Interviewer: The target is 6-carboxy-5,6,7,8-tetrahydropterin synthase from Nitrospirota: MYEIKVITTISAAHSLRNYPGDCKNIHGHNYKVEVVMQSEGLDNLGMAIDFRMLRQEIERLLQTLDHTYINDKPPFDTINPTAENLSQWIYDTLSKKLNRDIARVCRVNVWENENSSASYFD

The starting nanobody, numbered sequentially and not by an antibody scheme, is: QVQLVESGGGLVQPGGSLRLSCAASGFTFSDSFMIWVRQAPGKGPEWIAYIFPNGGSGRDDSTKGRFTISRDNAKNTLYLQMTSLKPEDTALYYCARDDLDHGEIDYRGPGTQVTVSS

Modelled complex:
Amino acid sequence: MYEIKVITTISAAHSLRNYPGDCKNIHGHNYKVEVVMQSEGLDNLGMAIDFRMLRQEIERLLQTLDHTYINDKPPFDTINPTAENLSQWIYDTLSKKLNRDIARVCRVNVWENENSSASYFD
Amino acid sequence: QVQLVESGGGLVQPGGSLRLSCAASGFTFSDSFMIWVRQAPGKGPEWIAYIFPNGGSGRDDSTKGRFTISRDNAKNTLYLQMTSLKPEDTALYYCARDDLDHGEIDYRGPGTQVTVSS
């Protein structure tokens, strides 16, 4: 098995509805997003997936959140934009575009800061 | 040293308008995530509006579109345009820098008083 990882960052604001502390207020994060794919094989060039294509798809998705208030963007207009919910949403969305016969998205990690992250995985 | 100094407050009649300014120094303002916060007597702080370095901005629903945040990176100045002011908008208004690495305010100004009264 091969693992392929791409890391990118966005800056976005959010708030957590009904939270009893300061996170209920609008605040920002430099989010780090790591997308991990697994592959059972390689192509004729010895690659599991093209890093440039993978990065482009990740960036296309994340640009819809970058420099925005995430709570205004579906599905986060109805569910709280926690790191957990972001990781699952990114995982589900990218899986539909990127999964193939021998390669799939297997994990998405979302860091709100250097020390705190949430993951969604198989 | 980081400094944030607000101005433009004062006494205004209901329905009036004010433009608040926040002069910034001691940091790279053009790279900063900035917010406006207000605090009325006897109430907790209320986050009103935010703006990213690239100008991407918005506001909390509490002001229902009456307030608009903006920035002039060449002048190191943050603005809050307030319209259709109501007595419940009476508060101390201050600007703040939000530390995106920790998701919290790390610097704020002393504030400018806005009083909406007949």
């Amino acid at each position: 098995m091969y693992e392929i990882k791409v890391i990118t960052t966005i800056s976005a604001a959010h708030s957590l509805r009904n939270y009893p502390g300061d996170c209920k207020n609008i605040h920002g994060h430099n989010y780090k997003v790591e997308v991990v794919m697994q592959s059972e094989g390689l192509d004729n060039l010895g690659m599991a997936i093209d890093f440039r294509m993978l990065r482009q798809e990740i960036e296309r998705l994340l640009q819809t959140l970058d420099h925005t208030y995430i709570n205004d963007k579906p599905p986060f207009d109805t569910i709280n934009p926690t790191a957990e919910n972001l990781s699952q949403w990114i995982y589900d969305t990218l899986s539909k575009k990127l999964n193939r016969d021998i390669a799939r998205v297997c994990r998405v990690n979302v860091w709100e800061n250097e020390n705190s992250s949430a993951s969604y995985f198989d | 040293q980081v400094q944030l100094v607000e101005s433009g407050g004062g006494l205004v009649q209901p329905g009036g308008s004010l433009r608040l300014s926040c002069a910034a120094s001691g940091f790279t303002f053009s790279d900063s995530f900035m917010i406006w916060v207000r605090q009325a007597p006897g109430k907790g702080p209320e986050w009103i509006a935010y703006i990213f370095p690239n100008g991407g901005s918005g506001r909390d629903d509490s002001t229902k579109g009456r307030f608009t945040i903006s920035r002039d990176n060449a002048k190191n100045t943050l603005y809050l345009q307030m319209t259709s002011l109501k007595p419940e908008d009476t508060a101390l208004y201050y600007c703040a820098r939000d530390d995106l690495d920790h998701g919290e305010i790390d610097y704020r100004g002393p504030g400018t008083q806005v009083t909406v009264s007949s």

Designer: All structures and binding changes here come from a model's predictions for each variant, and none is measured.

Interviewer: What does F52E do in the binder's CDR2?

Designer: It is predicted to impair binding. In the parent sequence, Phe52 lies against the target's strand residues Ser11, Ala12 and Ala13 and its loop residues His67 and Thr68. With glutamate, the nanobody cannot be placed reliably. A charged side chain is probably a poor replacement for a broad ring that bridges strand and loop.

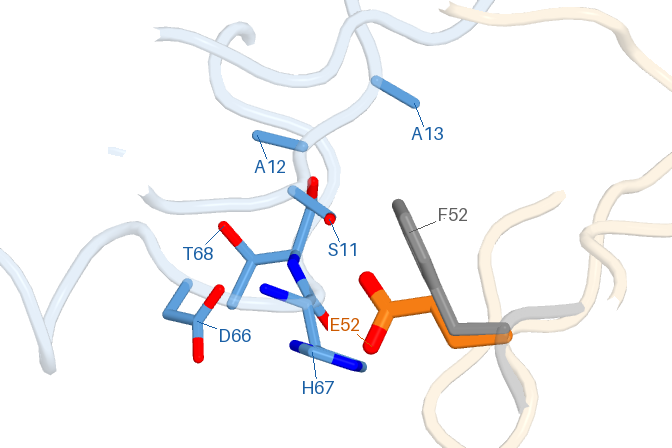
F52E is overlaid on the parent pose near target Ser11, Ala12, Ala13, His67 and Thr68, with the old side chain gray, the new one orange and target residues blue. Only one of the repeated predictions is pictured each time, with dashes for its possible hydrogen bonds; the text follows the consensus of the predictions, so the two can differ.

Interviewer: How about L100G, in CDR3?

Designer: Predicted binding is reduced. Leu100 rests on target Gly28, His29 and Asn30, and its backbone forms a hydrogen bond with that of Asn30. The glycine variant has no dependable binding mode. Glycine removes the side chain and loosens the backbone, and either effect could matter.

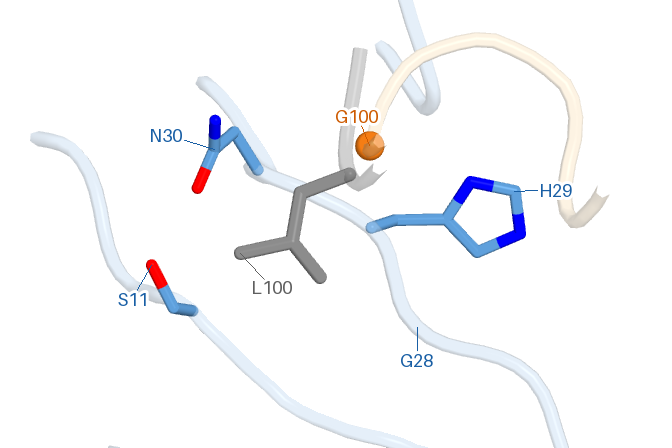
L100G is overlaid on the parent pose beside target Ser11, Gly28, His29 and Asn30.

Interviewer: What happens with P53L in CDR2?

Designer: That variant is a poorer predicted binder. Pro53 makes no consistent contact with the target, yet with leucine the arrangement of the complex becomes uncertain. The contacts don't explain this, though proline may shape the loop that presents its neighbour Phe52.

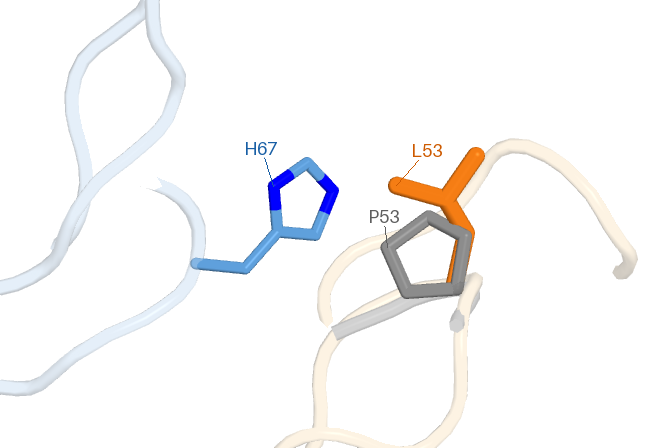
P53L is shown with target His67.

Interviewer: And L100S?

Designer: It gives a predicted loss. Where leucine covers target Gly28, His29 and Asn30, serine leaves the model unsure how the proteins meet. Its backbone could in principle still bond to Asn30, so I suspect that this small, polar side chain offers too little packing surface.

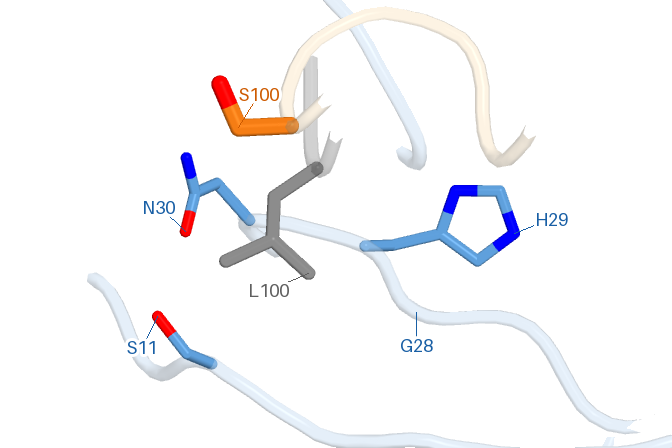
L100S is superimposed on the parent pose near target Ser11, Gly28, His29 and Asn30.

Interviewer: In CDR1, how does F33I fare?

Designer: Predicted binding is reduced. Phe33 sits against target Ala13 and Gly28, while the isoleucine variant yields no trustworthy placement. Such small target residues let a flat ring approach the backbone closely, and a shorter, branched side chain may be unable to cover the same surface.

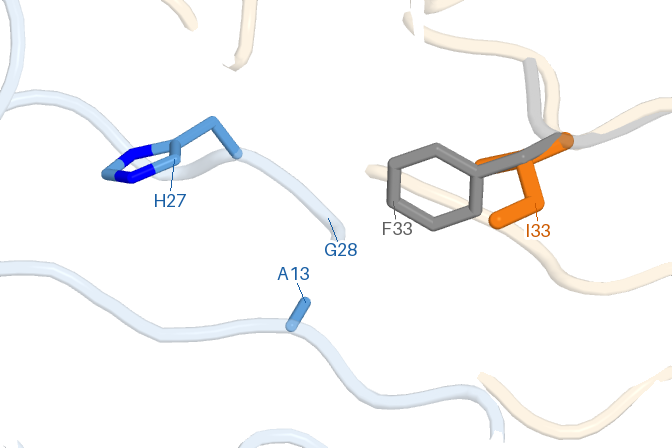
F33I appears with target Ala13, His27 and Gly28.

Interviewer: What does L100T give?

Designer: Predicted binding is about unchanged, and the parent sequence keeps leucine. Thr100 still touches target Gly28 and His29, and has a hydrogen bond to Asn30 in place of leucine's packing and backbone pairing there. Nearby, binder Phe33 shifts from target Ala13 and Gly28 to Ser11, and binder Tyr50 trades target Tyr69 for Ala13 and His27. The methyl group that threonine has over serine may supply just enough packing.

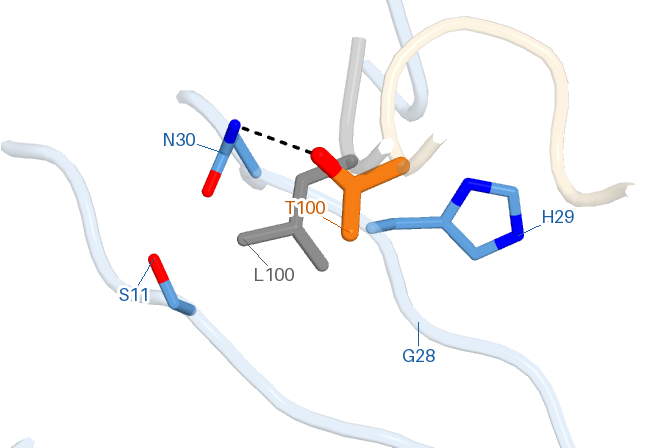
L100T is drawn beside target Ser11, Gly28, His29 and Asn30.

Interviewer: What about Y50F in CDR2?

Designer: It makes essentially no difference to predicted binding, so tyrosine stays. Tyr50 contacts target Ile26 and Tyr69, and phenylalanine keeps both while adding Ala13. This suggests that the ring does the work on this hydrophobic patch and the hydroxyl is dispensable.

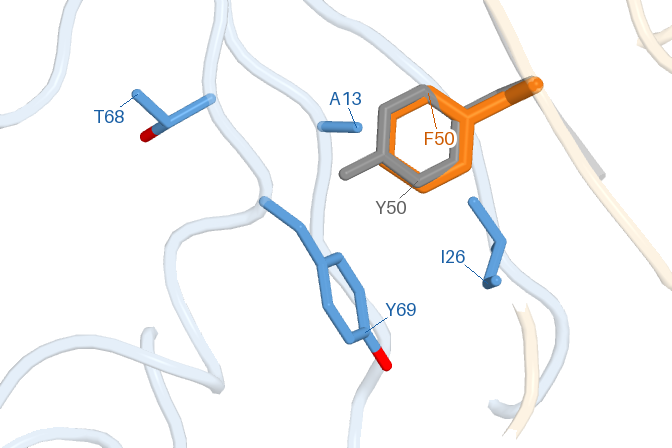
Y50F is shown among target Ala13, Ile26, Thr68 and Tyr69.

Interviewer: How does F52H compare with the parent sequence?

Designer: It is a poorer predicted binder. Phenylalanine's fit between target Ser11 to Ala13 and His67 and Thr68 gives way to an uncertain complex. Histidine is aromatic too, but smaller and more polar, so a ring alone seems insufficient here.

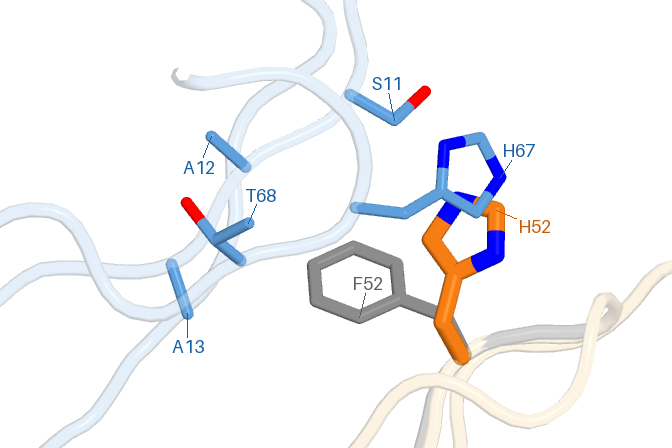
F52H is laid onto the parent pose with target Ser11, Ala12, Ala13, His67 and Thr68.

Interviewer: And L100F?

Designer: Predicted binding stays about level, and the substitution is not carried forward. Phe100 retains packing against target Gly28, His29 and Asn30 and reaches Ser11, but lacks the backbone hydrogen bond to Asn30. Binder Phe33 also loses target Gly28, and binder Phe52 loses Ser11. The added bulk may cost about as much as it contributes.

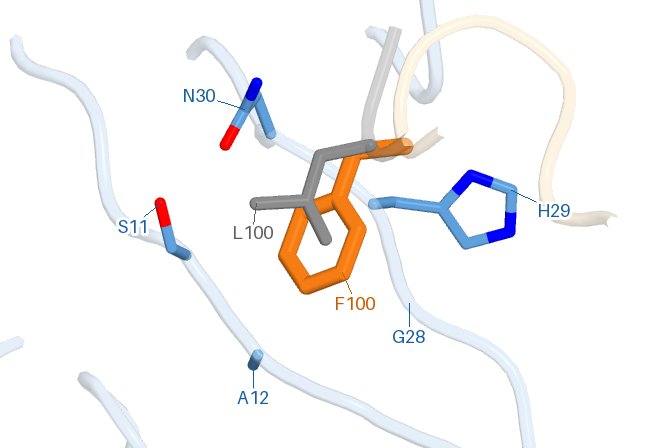
L100F appears beside target Ser11, Ala12, Gly28, His29 and Asn30.

Interviewer: What is the result for F52R?

Designer: A predicted loss. The ring's contacts with the target's Ala13 strand and His67 loop have no reliably modelled replacement. Since glutamate, histidine and arginine all fall short, I infer that this site prefers a hydrophobic ring to a polar group or either charge.

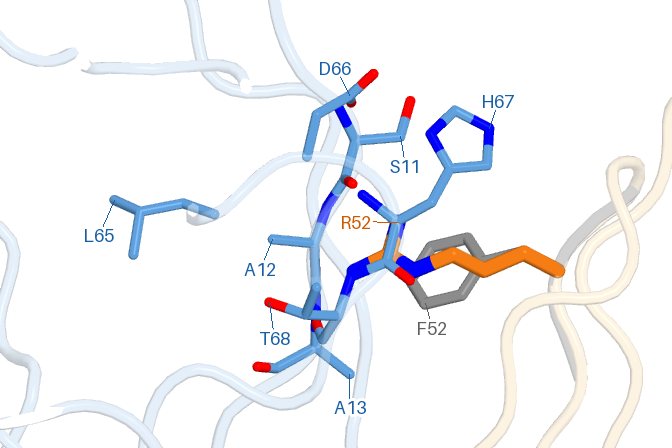
F52R is overlaid on the parent pose near target Ser11 to Ala13 and Leu65 to Thr68.

Interviewer: Further along CDR2, what does G56N do?

Designer: It is predicted to improve binding. Gly56 only grazes target His67, whereas Asn56 forms a hydrogen bond to that residue's backbone. The amide plausibly anchors CDR2 to the target loop, outweighing a lost contact between binder Phe52 and target Ser11. This variant becomes the parent sequence.

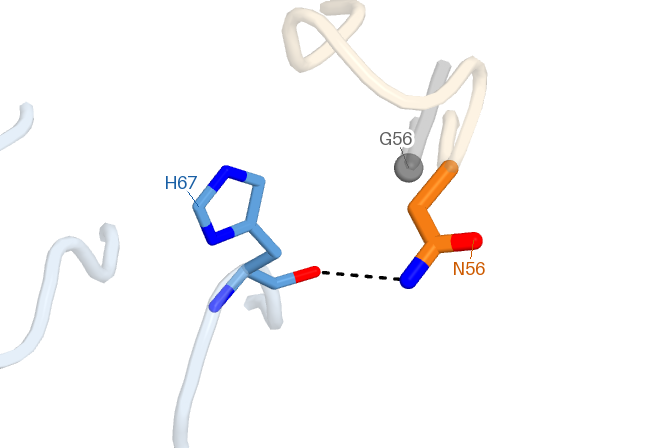
G56N is drawn with target His67.

Interviewer: On that background, how does Y50D fare?

Designer: Predicted binding is greatly reduced. The ring that lies against target Ile26 and Tyr69 is gone, and the model finds no convincing way to seat the nanobody. Aspartate is short and charged, so it probably sacrifices the packing and is costly to bury beside those residues.

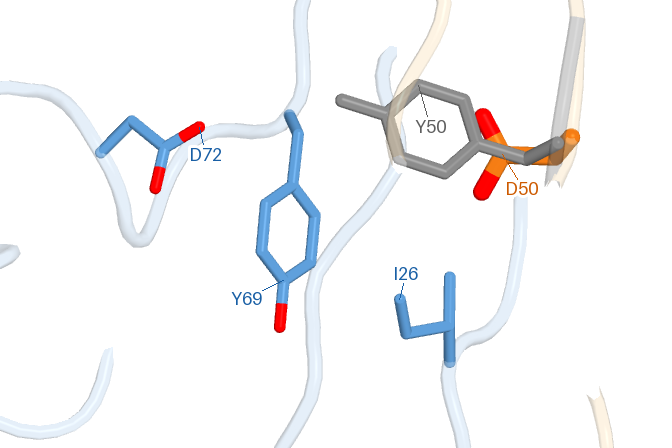
Y50D is shown near target Ile26, Tyr69 and Asp72.

Interviewer: What about L100M?

Designer: This is a better predicted binder. Met100 keeps the contacts with target Gly28 and His29 and the backbone hydrogen bond to Asn30, while its packing shifts from Asn30 to Ser11. Phenylalanine also reaches Ser11, but methionine's flexible, unbranched chain may get there without disturbing the backbone pairing. Met100 joins Asn56 in the parent sequence.

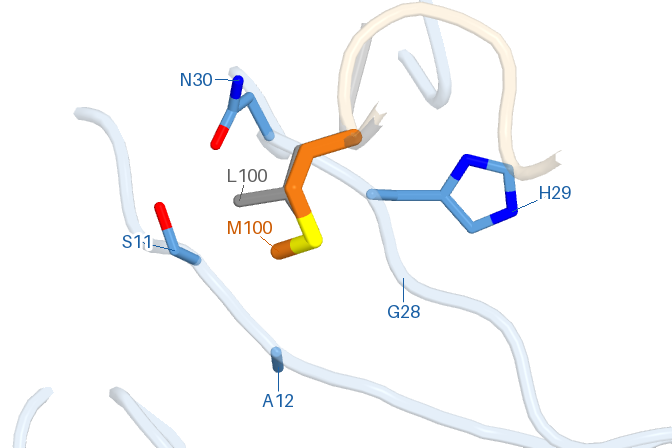
L100M appears with target Ser11, Ala12, Gly28, His29 and Asn30.

Interviewer: And Y50N?

Designer: It brings a large predicted loss. Asn50 still touches target Ile26 but no longer meets Tyr69, and a new contact between binder Trp47 and Ile26 does not compensate. Asparagine is neutral, so charge alone is unlikely to explain the aspartate result. With phenylalanine tolerated, the missing ring is the likelier common cause.

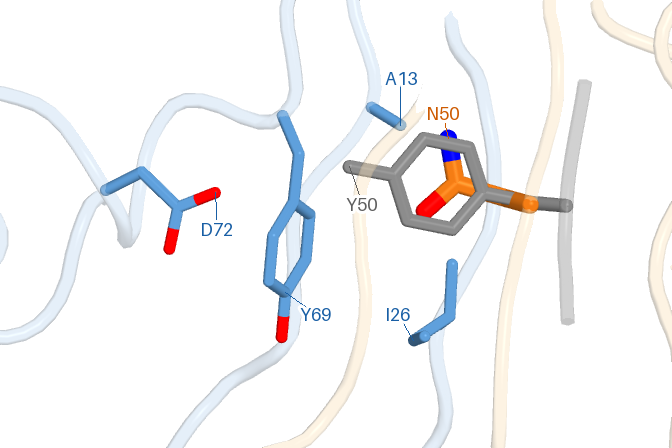
Y50N is drawn among target Ala13, Ile26, Tyr69 and Asp72.

Interviewer: What happens with D98I in CDR3?

Designer: Predicted binding is improved. Asp98 forms a hydrogen bond to the backbone of target Gly28, while Ile98 only brushes Ile26 and Gly28. The added packing appears elsewhere: binder Ile35 meets target Ile26, and the framework's Trp47 meets target Lys24 and Ile26. Removing a charge near hydrophobic Ile26 may let the surrounding surface settle closer, which could be worth more than the hydrogen bond. Ile98 is carried forward.

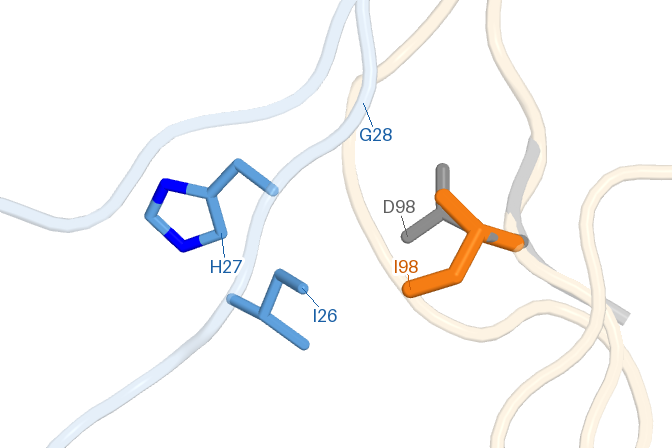
D98I is shown beside target Ile26, His27 and Gly28.

Interviewer: In the same loop, what does G103R do?

Designer: It is predicted to impair binding severely. Gly103 makes a backbone-to-backbone hydrogen bond with target Gly28. The backbone of Arg103 bonds to target His27 instead, and the residue lies against His27 and His29. Despite that added contact, the original pairing seems more valuable, perhaps depending on a close approach or conformation that glycine allows.

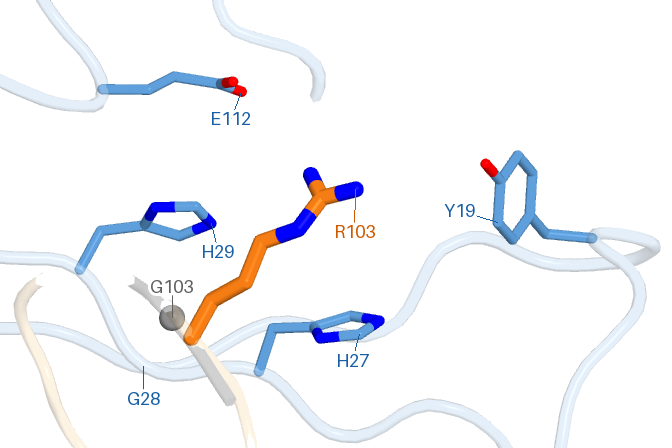
G103R appears with target Tyr19, His27, Gly28, His29 and Glu112.

Interviewer: How does P53I turn out?

Designer: It is a poorer predicted binder. In this background, proline and isoleucine both just skim target His67. Binder Trp47 loses target Lys24, while the backbone of binder Gly103 gains a hydrogen bond to target His27. These shifts offer no clear explanation, but the losses with both leucine and isoleucine fit a role for proline in shaping CDR2.

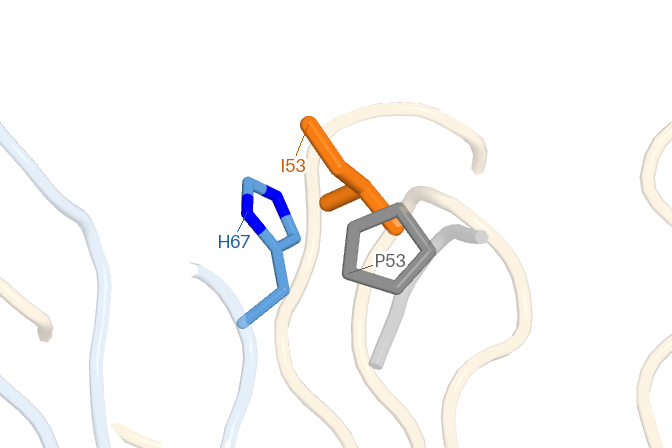
P53I is drawn beside target His67.

Interviewer: Which design is best overall?

Designer: The one combining G56N, D98I and L100M, a far better predicted binder than the start, with a confidently modelled interface. Its sequence is: QVQLVESGGGLVQPGGSLRLSCAASGFTFSDSFMIWVRQAPGKGPEWIAYIFPNGNSGRDDSTKGRFTISRDNAKNTLYLQMTSLKPEDTALYYCARIDMDHGEIDYRGPGTQVTVSS

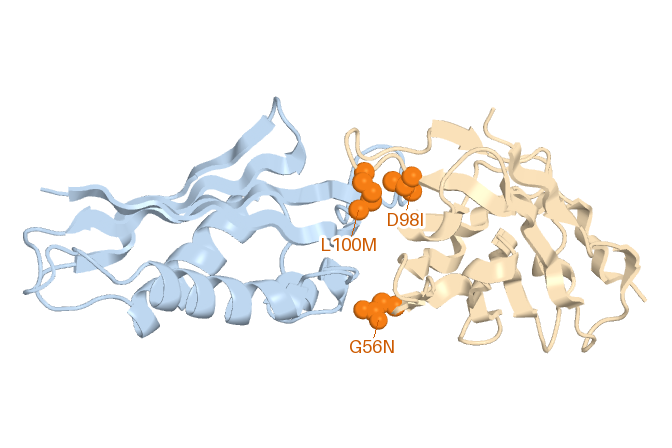
The whole final complex shows the target in pale blue and the binder in pale orange, with the side chains from G56N, D98I and L100M as orange spheres.

Interviewer: So what does this target want from a binder?

Designer: The predictions favor an aromatic and hydrophobic core. Binder Phe33 covers target Ala13, and binder Phe52 spans target Ala12, Ala13, His67 and Thr68. Position 50 suits tyrosine or phenylalanine against target Ile26 and Tyr69. Binder Ile35 and Trp47 also gather around Ile26, and nearby position 98 does better with isoleucine than aspartate.

Around that core, they favor hydrogen bonds to the target's backbone: from binder Asn56 to His67, from Gly103 to Gly28, and from Met100 to Asn30. Position 100 also needs some packing surface, with methionine preferred and leucine, threonine and phenylalanine tolerated. In the final model, target Lys24 makes a backbone hydrogen bond with binder Trp47 and a salt bridge with binder Asp60, though no variant tests either directly.

The predictions argue against polar or charged replacements for the binder's rings at 50 and 52, isoleucine at 33, glycine or serine at 100, arginine at 103, and exchanging Pro53 for a branched hydrophobic residue, even though that proline hardly meets the target.